Antibody Fv variants against a bacterial phage protein

The target was a phage protein from bacteria, with this sequence: MNYEKYNGWSNYATWRINLELFSDMDVTDYFDELPTTEMLEEYVENVVFDYAGHFGLVEDYARAFLNNVNYYEILEHIKENYEHDKATENEE

The starting Fv, numbered sequentially along each chain, was: VH: EVKLVESGGGLVQPGGSLTLSCATSGFTRELAIEYWVRQTPEKRLEWVAYIFEVFGVIYYSDAVKGRFTISRDNAKNTLFLQMSRLKSEDTAVYYCARSEIRLKEYWGQGTSVTVSS VL: DVVMTQTPLSLPVSLGDQASISCRSSQSLLDSNGNNLLHWYLQKPGQSPKLLIYKASNRLSGVPDRFSGSGSGTDFTLKISRVEAEDLGVYFCSQSLPDSPDTFGGGTKLEIK

Backbone model:
Amino acid sequence: MNYEKYNGWSNYATWRINLELFSDMDVTDYFDELPTTEMLEEYVENVVFDYAGHFGLVEDYARAFLNNVNYYEILEHIKENYEHDKATENEE
Amino acid sequence: EVKLVESGGGLVQPGGSLTLSCATSGFTRELAIEYWVRQTPEKRLEWVAYIFEVFGVIYYSDAVKGRFTISRDNAKNTLFLQMSRLKSEDTAVYYCARSEIRLKEYWGQGTSVTVSS
Amino acid sequence: DVVMTQTPLSLPVSLGDQASISCRSSQSLLDSNGNNLLHWYLQKPGQSPKLLIYKASNRLSGVPDRFSGSGSGTDFTLKISRVEAEDLGVYFCSQSLPDSPDTFGGGTKLEIK
Repeated sequence: MNYEKYNGWSNYATWRINLELFSDMDVTDYFDELPTTEMLEEYVENVVFDYAGHFGLVEDYARAFLNNVNYYEILEHIKENYEHDKATENEE
Repeated sequence: EVKLVESGGGLVQPGGSLTLSCATSGFTRELAIEYWVRQTPEKRLEWVAYIFEVFGVIYYSDAVKGRFTISRDNAKNTLFLQMSRLKSEDTAVYYCARSEIRLKEYWGQGTSVTVSS
Repeated sequence: DVVMTQTPLSLPVSLGDQASISCRSSQSLLDSNGNNLLHWYLQKPGQSPKLLIYKASNRLSGVPDRFSGSGSGTDFTLKISRVEAEDLGVYFCSQSLPDSPDTFGGGTKLEIK
């Protein structure tokens, strides 16, 4: 059984995507609610494949990279933050 | 503030070699496509090479494939273009550029390469 | 290689005029996802090129809304609704199809009449 993680995440791809796209985002503000894994995946694909430059040839490699992303793990981190924020509001 | 600064251009004879550098600074993100574009004396733009290191992708135009090598030194945040077997057709201003997610793109000011006997 | 043909070569205008620049490709730039892999750059005098519009119609952050891109397949247009002095320079289209080297059009110089 392999217990090694990448900076506390299941793998490098999951850590990198969370860092690049979600770590600075107020996720429930952006989505107006707590997102599903499908909403997270769609957002990530749109951001990665929507920017300019020489993306065409890279597309297959980028899709292979994104297939390694654990969106459930990202969502669980988002849920923990949402539950913390909601508990703080209820304590006022 | 992201900055790209090219260096290493100059005058070189046909068949010679030259290495261009592109020092990058002021960025915090690594998910980016980095590339070289050249502008000929006739002012035409030609794509040269790009690297998307996070995905392990390197690509070259047919005009330079086998003669040029793009690489990156991550510790120094420097992009390189190693040029060999230079031809008069390689005479151009060489720009480095970086395209980041969220619609951000940056270009350097260019470095001139002249291939002439 | 995919050939990109721009017209006109030179486009003299007065400030405040509308400008229209055409780009045609030798093959369709439409990918399997419905995106047109056609991009527009501006090179102002003495400066490096800068991307304005990607995938035919999407403006980069900071590009004024007087710039608009349109077209599909092989025929594309860049329009500037009210030309300002800062818009002057050479406009290039480019393509990024996955199975071909990226290529640029020959450029269109937007200049004062």

Every structure and binding outcome described here was computed, and none was measured.

Round 1 changed heavy-chain Arg29 to Ser and Phe52 to His: predicted binding improved greatly over the starting design. Ser29 replaced arginine's salt bridge and other contacts to target Glu20 with a hydrogen bond. His52 gave up target Val58 but stayed against target Tyr51 and added a hydrogen bond to it, which a phenyl ring could not supply. Either edit could have driven the gain, and the variant became the incumbent.

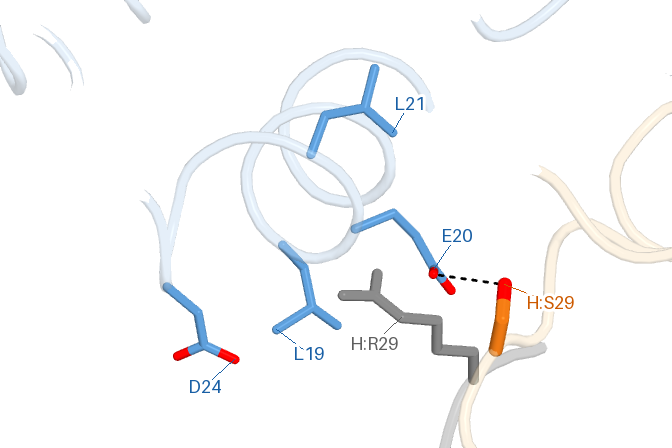
Heavy-chain Arg29 (gray) to Ser (orange), with target Leu19, Glu20, Leu21 and Asp24 in blue. Here and below, any dashes link polar atoms that lie close in one sampled model; the text follows the consensus of the predictions, so the two can differ.

In round 2, modeling suggested that, upon changing light-chain Pro98 to Lys and Asp102 to Pro, the binder gained affinity. Pro98 had only grazed the target, whereas Lys98 lay along target Gly56 and Leu57 and formed a salt bridge with Asp60. Pro102 lost aspartate's hydrogen bond to the target Gly56 backbone. Adding a positive charge and removing a negative one probably suited this acidic patch. Both edits were carried forward.

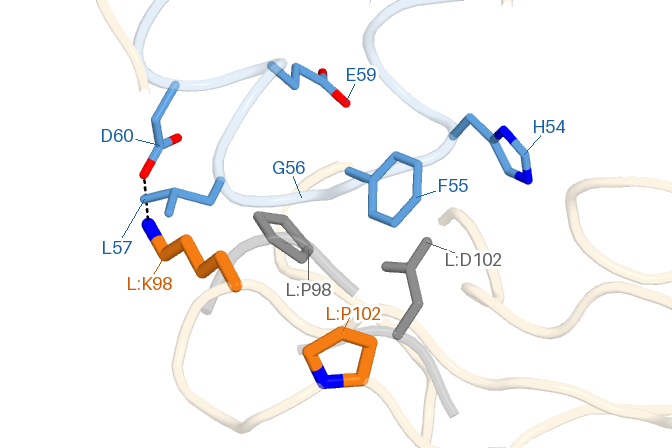
Light-chain Pro98 to Lys and Asp102 to Pro, with target Gly56, Leu57, Glu59 and Asp60.

According to the prediction for round 3, heavy-chain Phe55 to Trp and Ile101 to Tyr, with light-chain His39 to Ser, made the binder much worse at holding the target. Trp55 kept the same partners, and Tyr101 added hydrogen bonds to target Glu20. Ser39, however, lost histidine's packing and backbone hydrogen bond at target His54. That loss, or crowding by the larger aromatics, may have been responsible. The incumbent stayed.

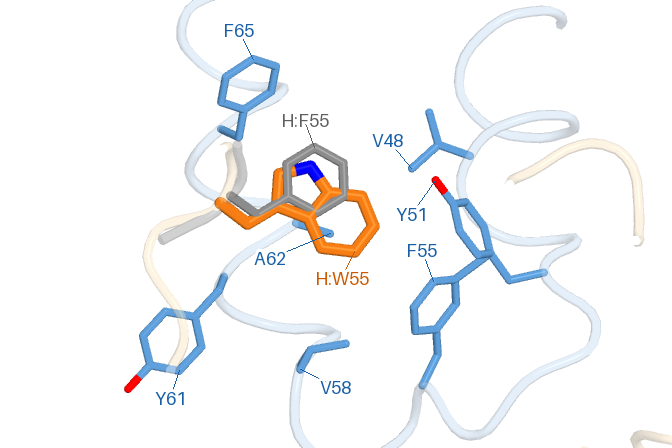
Heavy-chain Phe55 to Trp, with target Val48, Tyr61, Ala62 and Phe65.

Round 4 combined heavy-chain Ala32 to Val and Ser99 to Leu with light-chain Pro102 to His: predicted binding improved over the incumbent. Leu99 rested against target His54, which serine had scarcely reached, and His102 met target Phe55, where proline had no lasting contact. Val32, like alanine, only brushed target Tyr51. Fuller packing around target His54 and Phe55 seemed the likeliest explanation, and all three edits were kept.

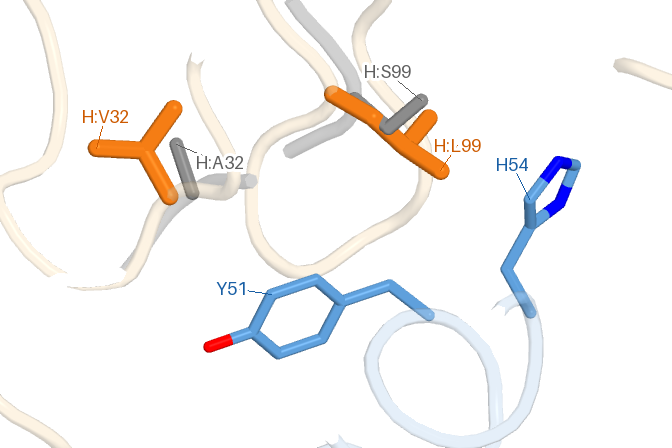
Heavy-chain Ser99 to Leu and Ala32 to Val, with target Tyr51 and His54.

In round 5, modeling suggested that, upon changing heavy-chain Leu99 to Ser and light-chain Ser96 to Met, the binder lost affinity. Ser99 gave up leucine's packing against target His54. Met96 retained the contacts with target Phe55 and Gly56 but had no hydroxyl to bond to the His54 backbone. Both edits thus loosened the hold on one histidine, a plausible cause of the decline, and neither was kept.

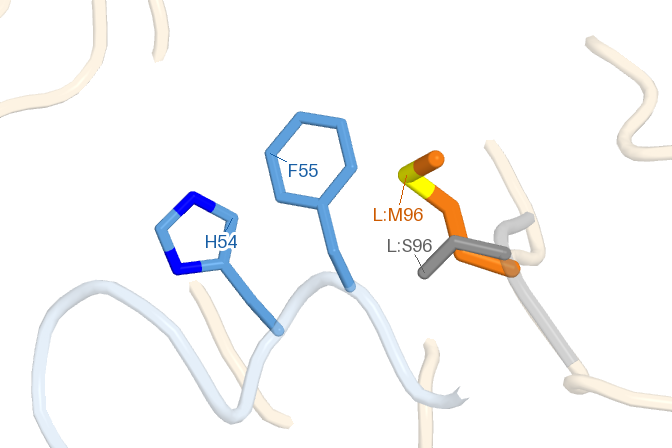
Light-chain Ser96 to Met, with target His54 and Phe55.

According to the prediction for round 6, heavy-chain Leu31 to Glu, with light-chain Lys55 to Leu and Lys98 to Thr, left the binder far less able to hold the target. Glu31 lost leucine's contact with target Arg16 and bonded to Tyr51, but placed an acid beside Glu20. Leu55 lost hydrogen bonds to the target backbone at Phe49 and Asp50, and Thr98 replaced the salt bridge to target Asp60 with a hydrogen bond. Each edit made the binder more negative, probably a poor match for an acidic target. The set was dropped.

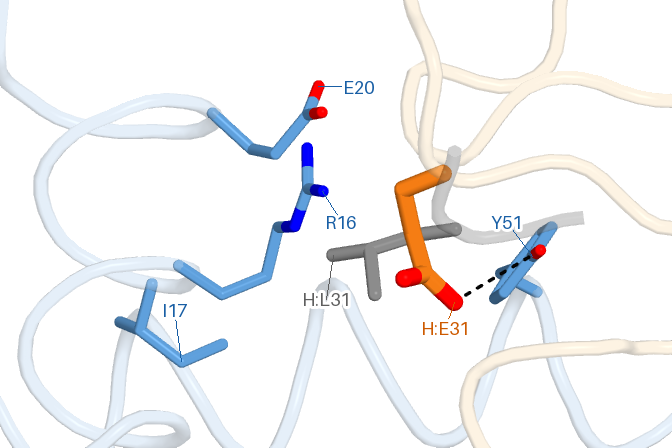
Heavy-chain Leu31 to Glu, with target Arg16, Ile17, Glu20 and Tyr51.

Round 7 changed heavy-chain His52 to Phe and light-chain His102 to Pro: predicted binding deteriorated sharply versus the incumbent. Phe52 regained target Val58 but lost the hydrogen bond to Tyr51, while Pro102 let go of target Phe55. No other contacts shifted, which suggested that at least one of these histidine interactions mattered considerably. Both histidines stayed in the incumbent.

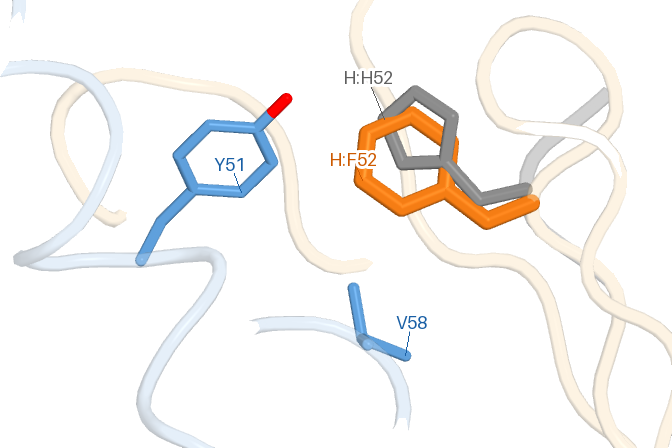
Heavy-chain His52 to Phe, with target Tyr51 and Val58.

In round 8, modeling suggested that, upon changing heavy-chain Val54 to Trp and Leu99 to Met, the binder lost a great deal of affinity. Valine had sat against target Phe65, whereas tryptophan lay against Tyr12, perhaps because it was too large for the original spot. Met99 kept target His54 and added Tyr51, but light-chain Tyr41 lost its hydrogen bond to that histidine. Either disturbance could have been costly, and neither edit went forward.

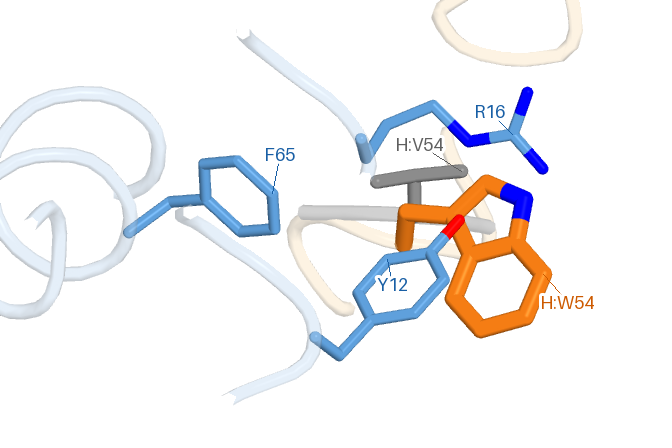
Heavy-chain Val54 to Trp, with target Tyr12, Arg16 and Phe65.

According to the prediction for round 9, heavy-chain His52 to Phe and Val54 to Ile made the binder much worse at holding the target. Ile54 preserved valine's contact with target Phe65, while Phe52 again traded the hydrogen bond to target Tyr51 for contact with Val58. A second large loss with Phe52 pointed to that bond, although the edit was never tested alone. The incumbent stood.

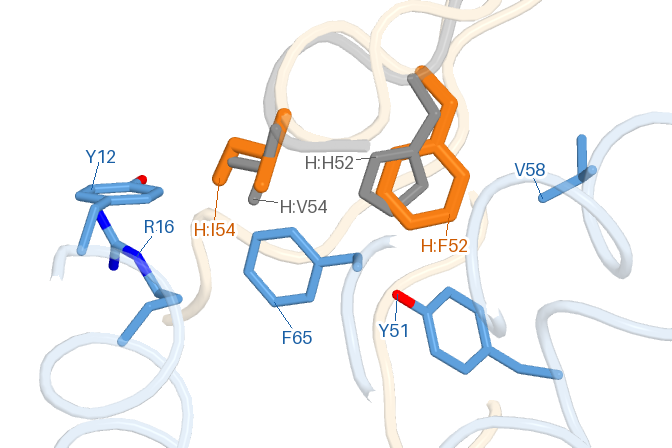
Heavy-chain Val54 to Ile and His52 to Phe, with target Tyr51, Val58 and Phe65.

Round 10 changed heavy-chain Arg102 to His and light-chain Ser96 to Gly: predicted binding held about steady. The new histidine stayed against target Val47 but lost arginine's hydrogen bond to Tyr43. Gly96 shed serine's contacts with target His54 and Phe55 while keeping the backbone hydrogen bond to Gly56. Those side-chain contacts therefore looked dispensable, suggesting that round 5 had suffered more from losing leucine or from methionine's bulk. The incumbent was retained.

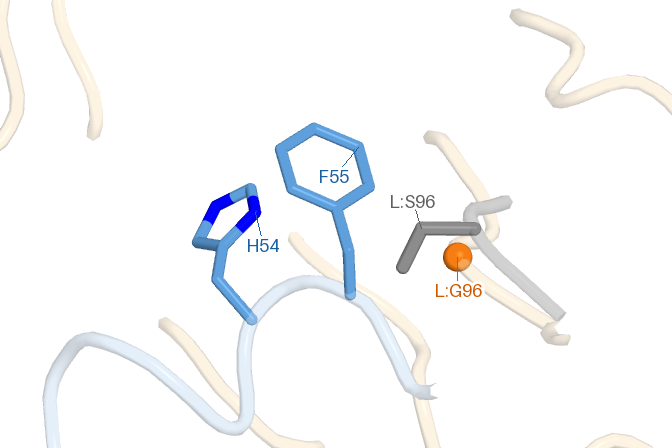
Light-chain Ser96 to Gly, with target His54 and Phe55.

In round 11, modeling suggested that, upon changing heavy-chain Phe55 to Met and Glu100 to Ala, the binder roughly retained its affinity. Met55 still touched target Ala62 and Phe65, though no longer Val48 or Tyr61. Position 100 was marginal to target Tyr51 with either side chain. A flexible hydrophobic residue may have been an adequate substitute for the ring, or removing an acid may have offset a loss. Neither edit was adopted.

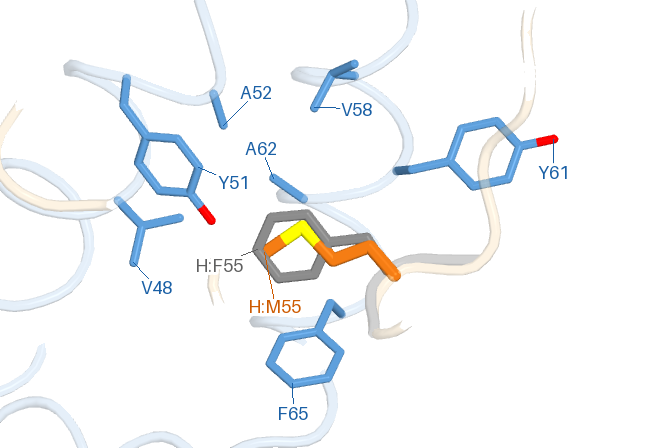
Heavy-chain Phe55 to Met, with target Val48, Tyr61, Ala62 and Phe65.

According to the prediction for round 12, heavy-chain Phe55 to Leu and light-chain Leu37 to Asp made the binder worse at holding the target. Leu55 kept all of phenylalanine's partners except target Val48. Asp37, like leucine, made little contact, but light-chain His39 and Tyr41 both lost hydrogen bonds to target His54. Since the Met55 variant had tolerated losing Val48, those bonds or the added negative charge seemed likelier causes. The pair was set aside.

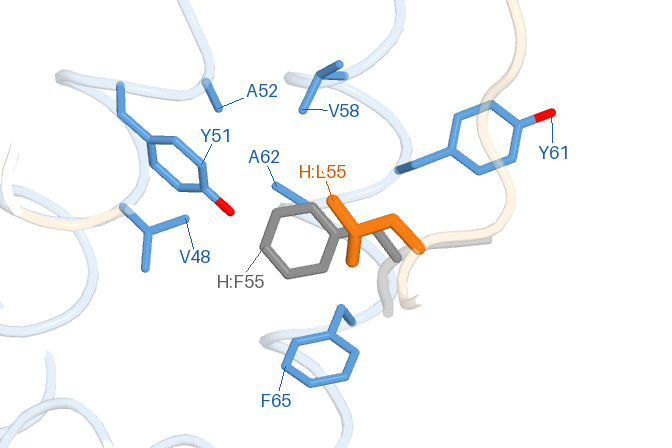
Heavy-chain Phe55 to Leu, with target Val48, Tyr61, Ala62 and Phe65.

Round 13 changed heavy-chain Tyr50 to His and Leu103 to Ile: predicted binding stayed about level with the incumbent. His50 kept target Phe55 but lost Val58, and Ile103 lay against target Asp50 and Tyr51 as leucine had. Light-chain Lys55 gained a salt bridge to target Asp50 and left Gly53. These modest exchanges apparently balanced, and the incumbent remained.

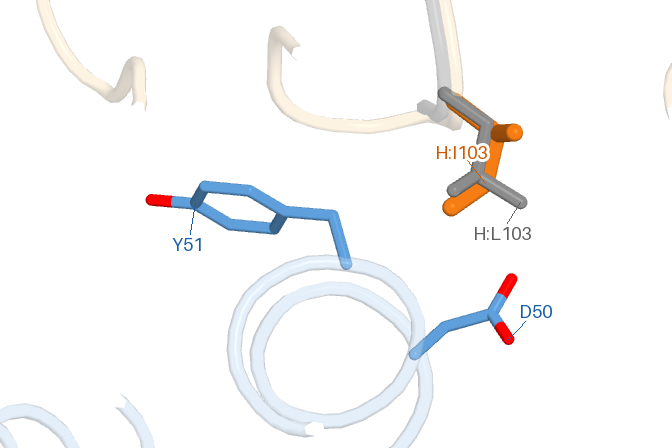
Heavy-chain Leu103 to Ile, with target Asp50 and Tyr51.

In round 14, modeling suggested that, upon changing heavy-chain Glu100 to Arg and Ile101 to Arg, the binder kept about the same affinity. Arg100 remained peripheral. Arg101 held target Val47, lost Leu21, Val48 and Tyr51, and took over the hydrogen bond to target Tyr43 from heavy-chain Arg102. Extra positive charge may have compensated for the lost hydrophobic contact. The edits were not carried forward.

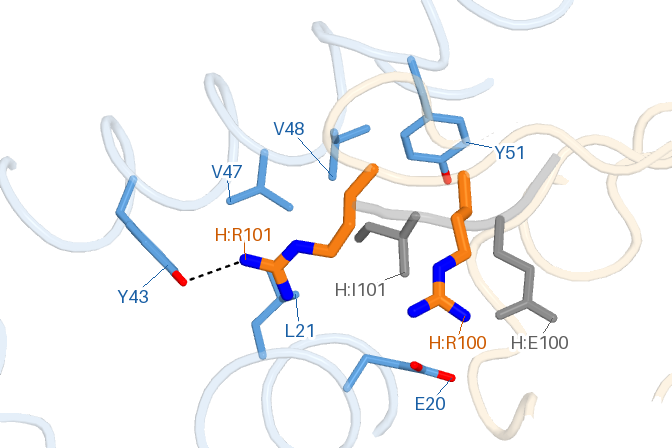
Heavy-chain Ile101 to Arg and Glu100 to Arg, with target Leu21, Tyr43, Val47, Val48 and Tyr51.

According to the prediction for round 15, heavy-chain Leu31 to Ile and Val32 to Pro, with light-chain Leu37 to Phe, greatly weakened the binder's hold on the target. Ile31 kept target Arg16 and Glu20, and Pro32, like valine, only skimmed Tyr51. Phe37 made firmer contact than leucine, at target Gly53, Gly56 and Glu59, while light-chain Asn33 lost its bond to Glu59. The contacts did not explain so large a loss, though proline may have strained its loop. All three edits were dropped.

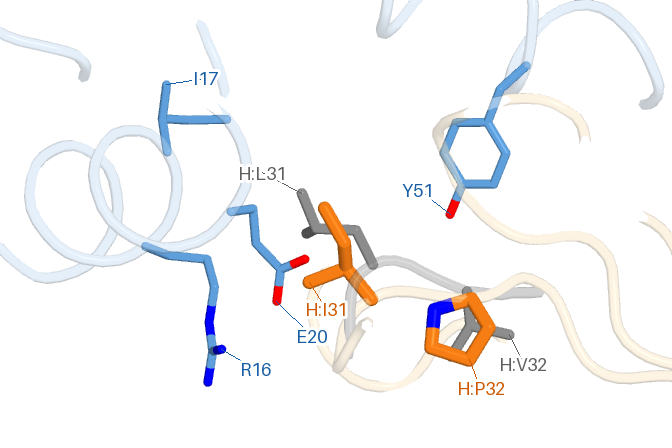
Heavy-chain Leu31 to Ile and Val32 to Pro, with target Arg16, Ile17, Glu20 and Tyr51.

Round 16 changed heavy-chain Tyr59 to Ala and light-chain Asn33 to Asp: predicted binding was essentially unchanged. Neither tyrosine nor alanine did more than graze target Leu57. Asn33 had hydrogen-bonded to target Glu59 and Arg63, whereas aspartate formed a salt bridge with Arg63 but sat near the like-charged Glu59. Attraction and repulsion plausibly canceled, and the incumbent stayed.

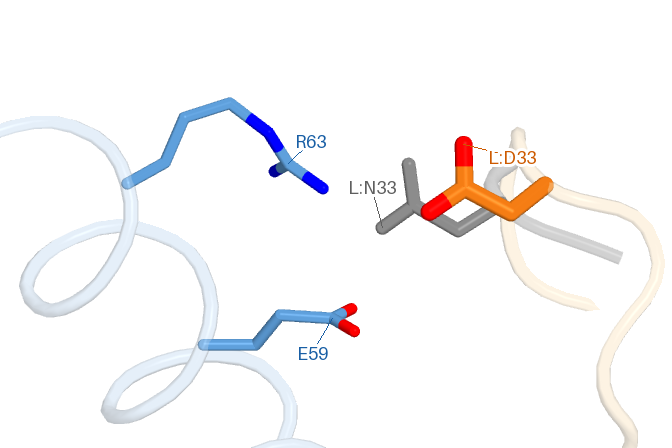
Light-chain Asn33 to Asp, with target Glu59 and Arg63.

The best design overall came from round 4 and was predicted to bind far better than the start, with a confidently modeled interface. It differed from the start by heavy-chain Ser29, Val32, His52 and Leu99 and light-chain Lys98 and His102.

Its sequence was: VH: EVKLVESGGGLVQPGGSLTLSCATSGFTSELVIEYWVRQTPEKRLEWVAYIHEVFGVIYYSDAVKGRFTISRDNAKNTLFLQMSRLKSEDTAVYYCARLEIRLKEYWGQGTSVTVSS VL: DVVMTQTPLSLPVSLGDQASISCRSSQSLLDSNGNNLLHWYLQKPGQSPKLLIYKASNRLSGVPDRFSGSGSGTDFTLKISRVEAEDLGVYFCSQSLKDSPHTFGGGTKLEIK

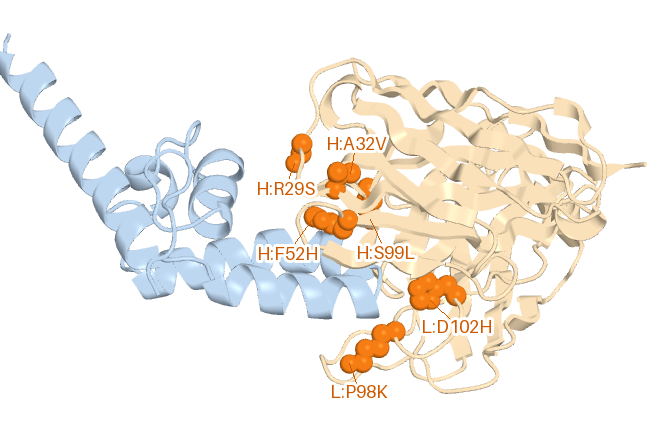
The whole final complex, with the target in pale blue, the binder in pale orange and side chains that differ from the start as orange spheres.

Because edits always came in groups, the preferences at single positions remained inferences. The predictions favored a ring able to hydrogen-bond to target Tyr51, supplied by heavy-chain His52. They also favored close enclosure of target His54 and Phe55, through packing by heavy-chain Leu99 and light-chain His102 and hydrogen bonds from light-chain His39 and Tyr41. Lysines at light-chain 55 and 98 suited the acidic surface around target Asp50 and Asp60, a small polar residue at heavy-chain 29 suited target Glu20, and hydrophobic residues at heavy-chain 54 and 55, valine followed by phenylalanine or methionine, suited target Phe65.

Heavy-chain 50, 59 and 100 to 103 and light-chain 33 and 96 each accepted some substitution without predicted gain. The predictions disfavored variants that stripped the light-chain lysines, put acids at heavy-chain 31 or light-chain 37, or placed proline at heavy-chain 32 or phenylalanine at heavy-chain 52. They also argued against adding bulk through tryptophan at heavy-chain 54 or 55, tyrosine at heavy-chain 101, phenylalanine at light-chain 37 or methionine at light-chain 96.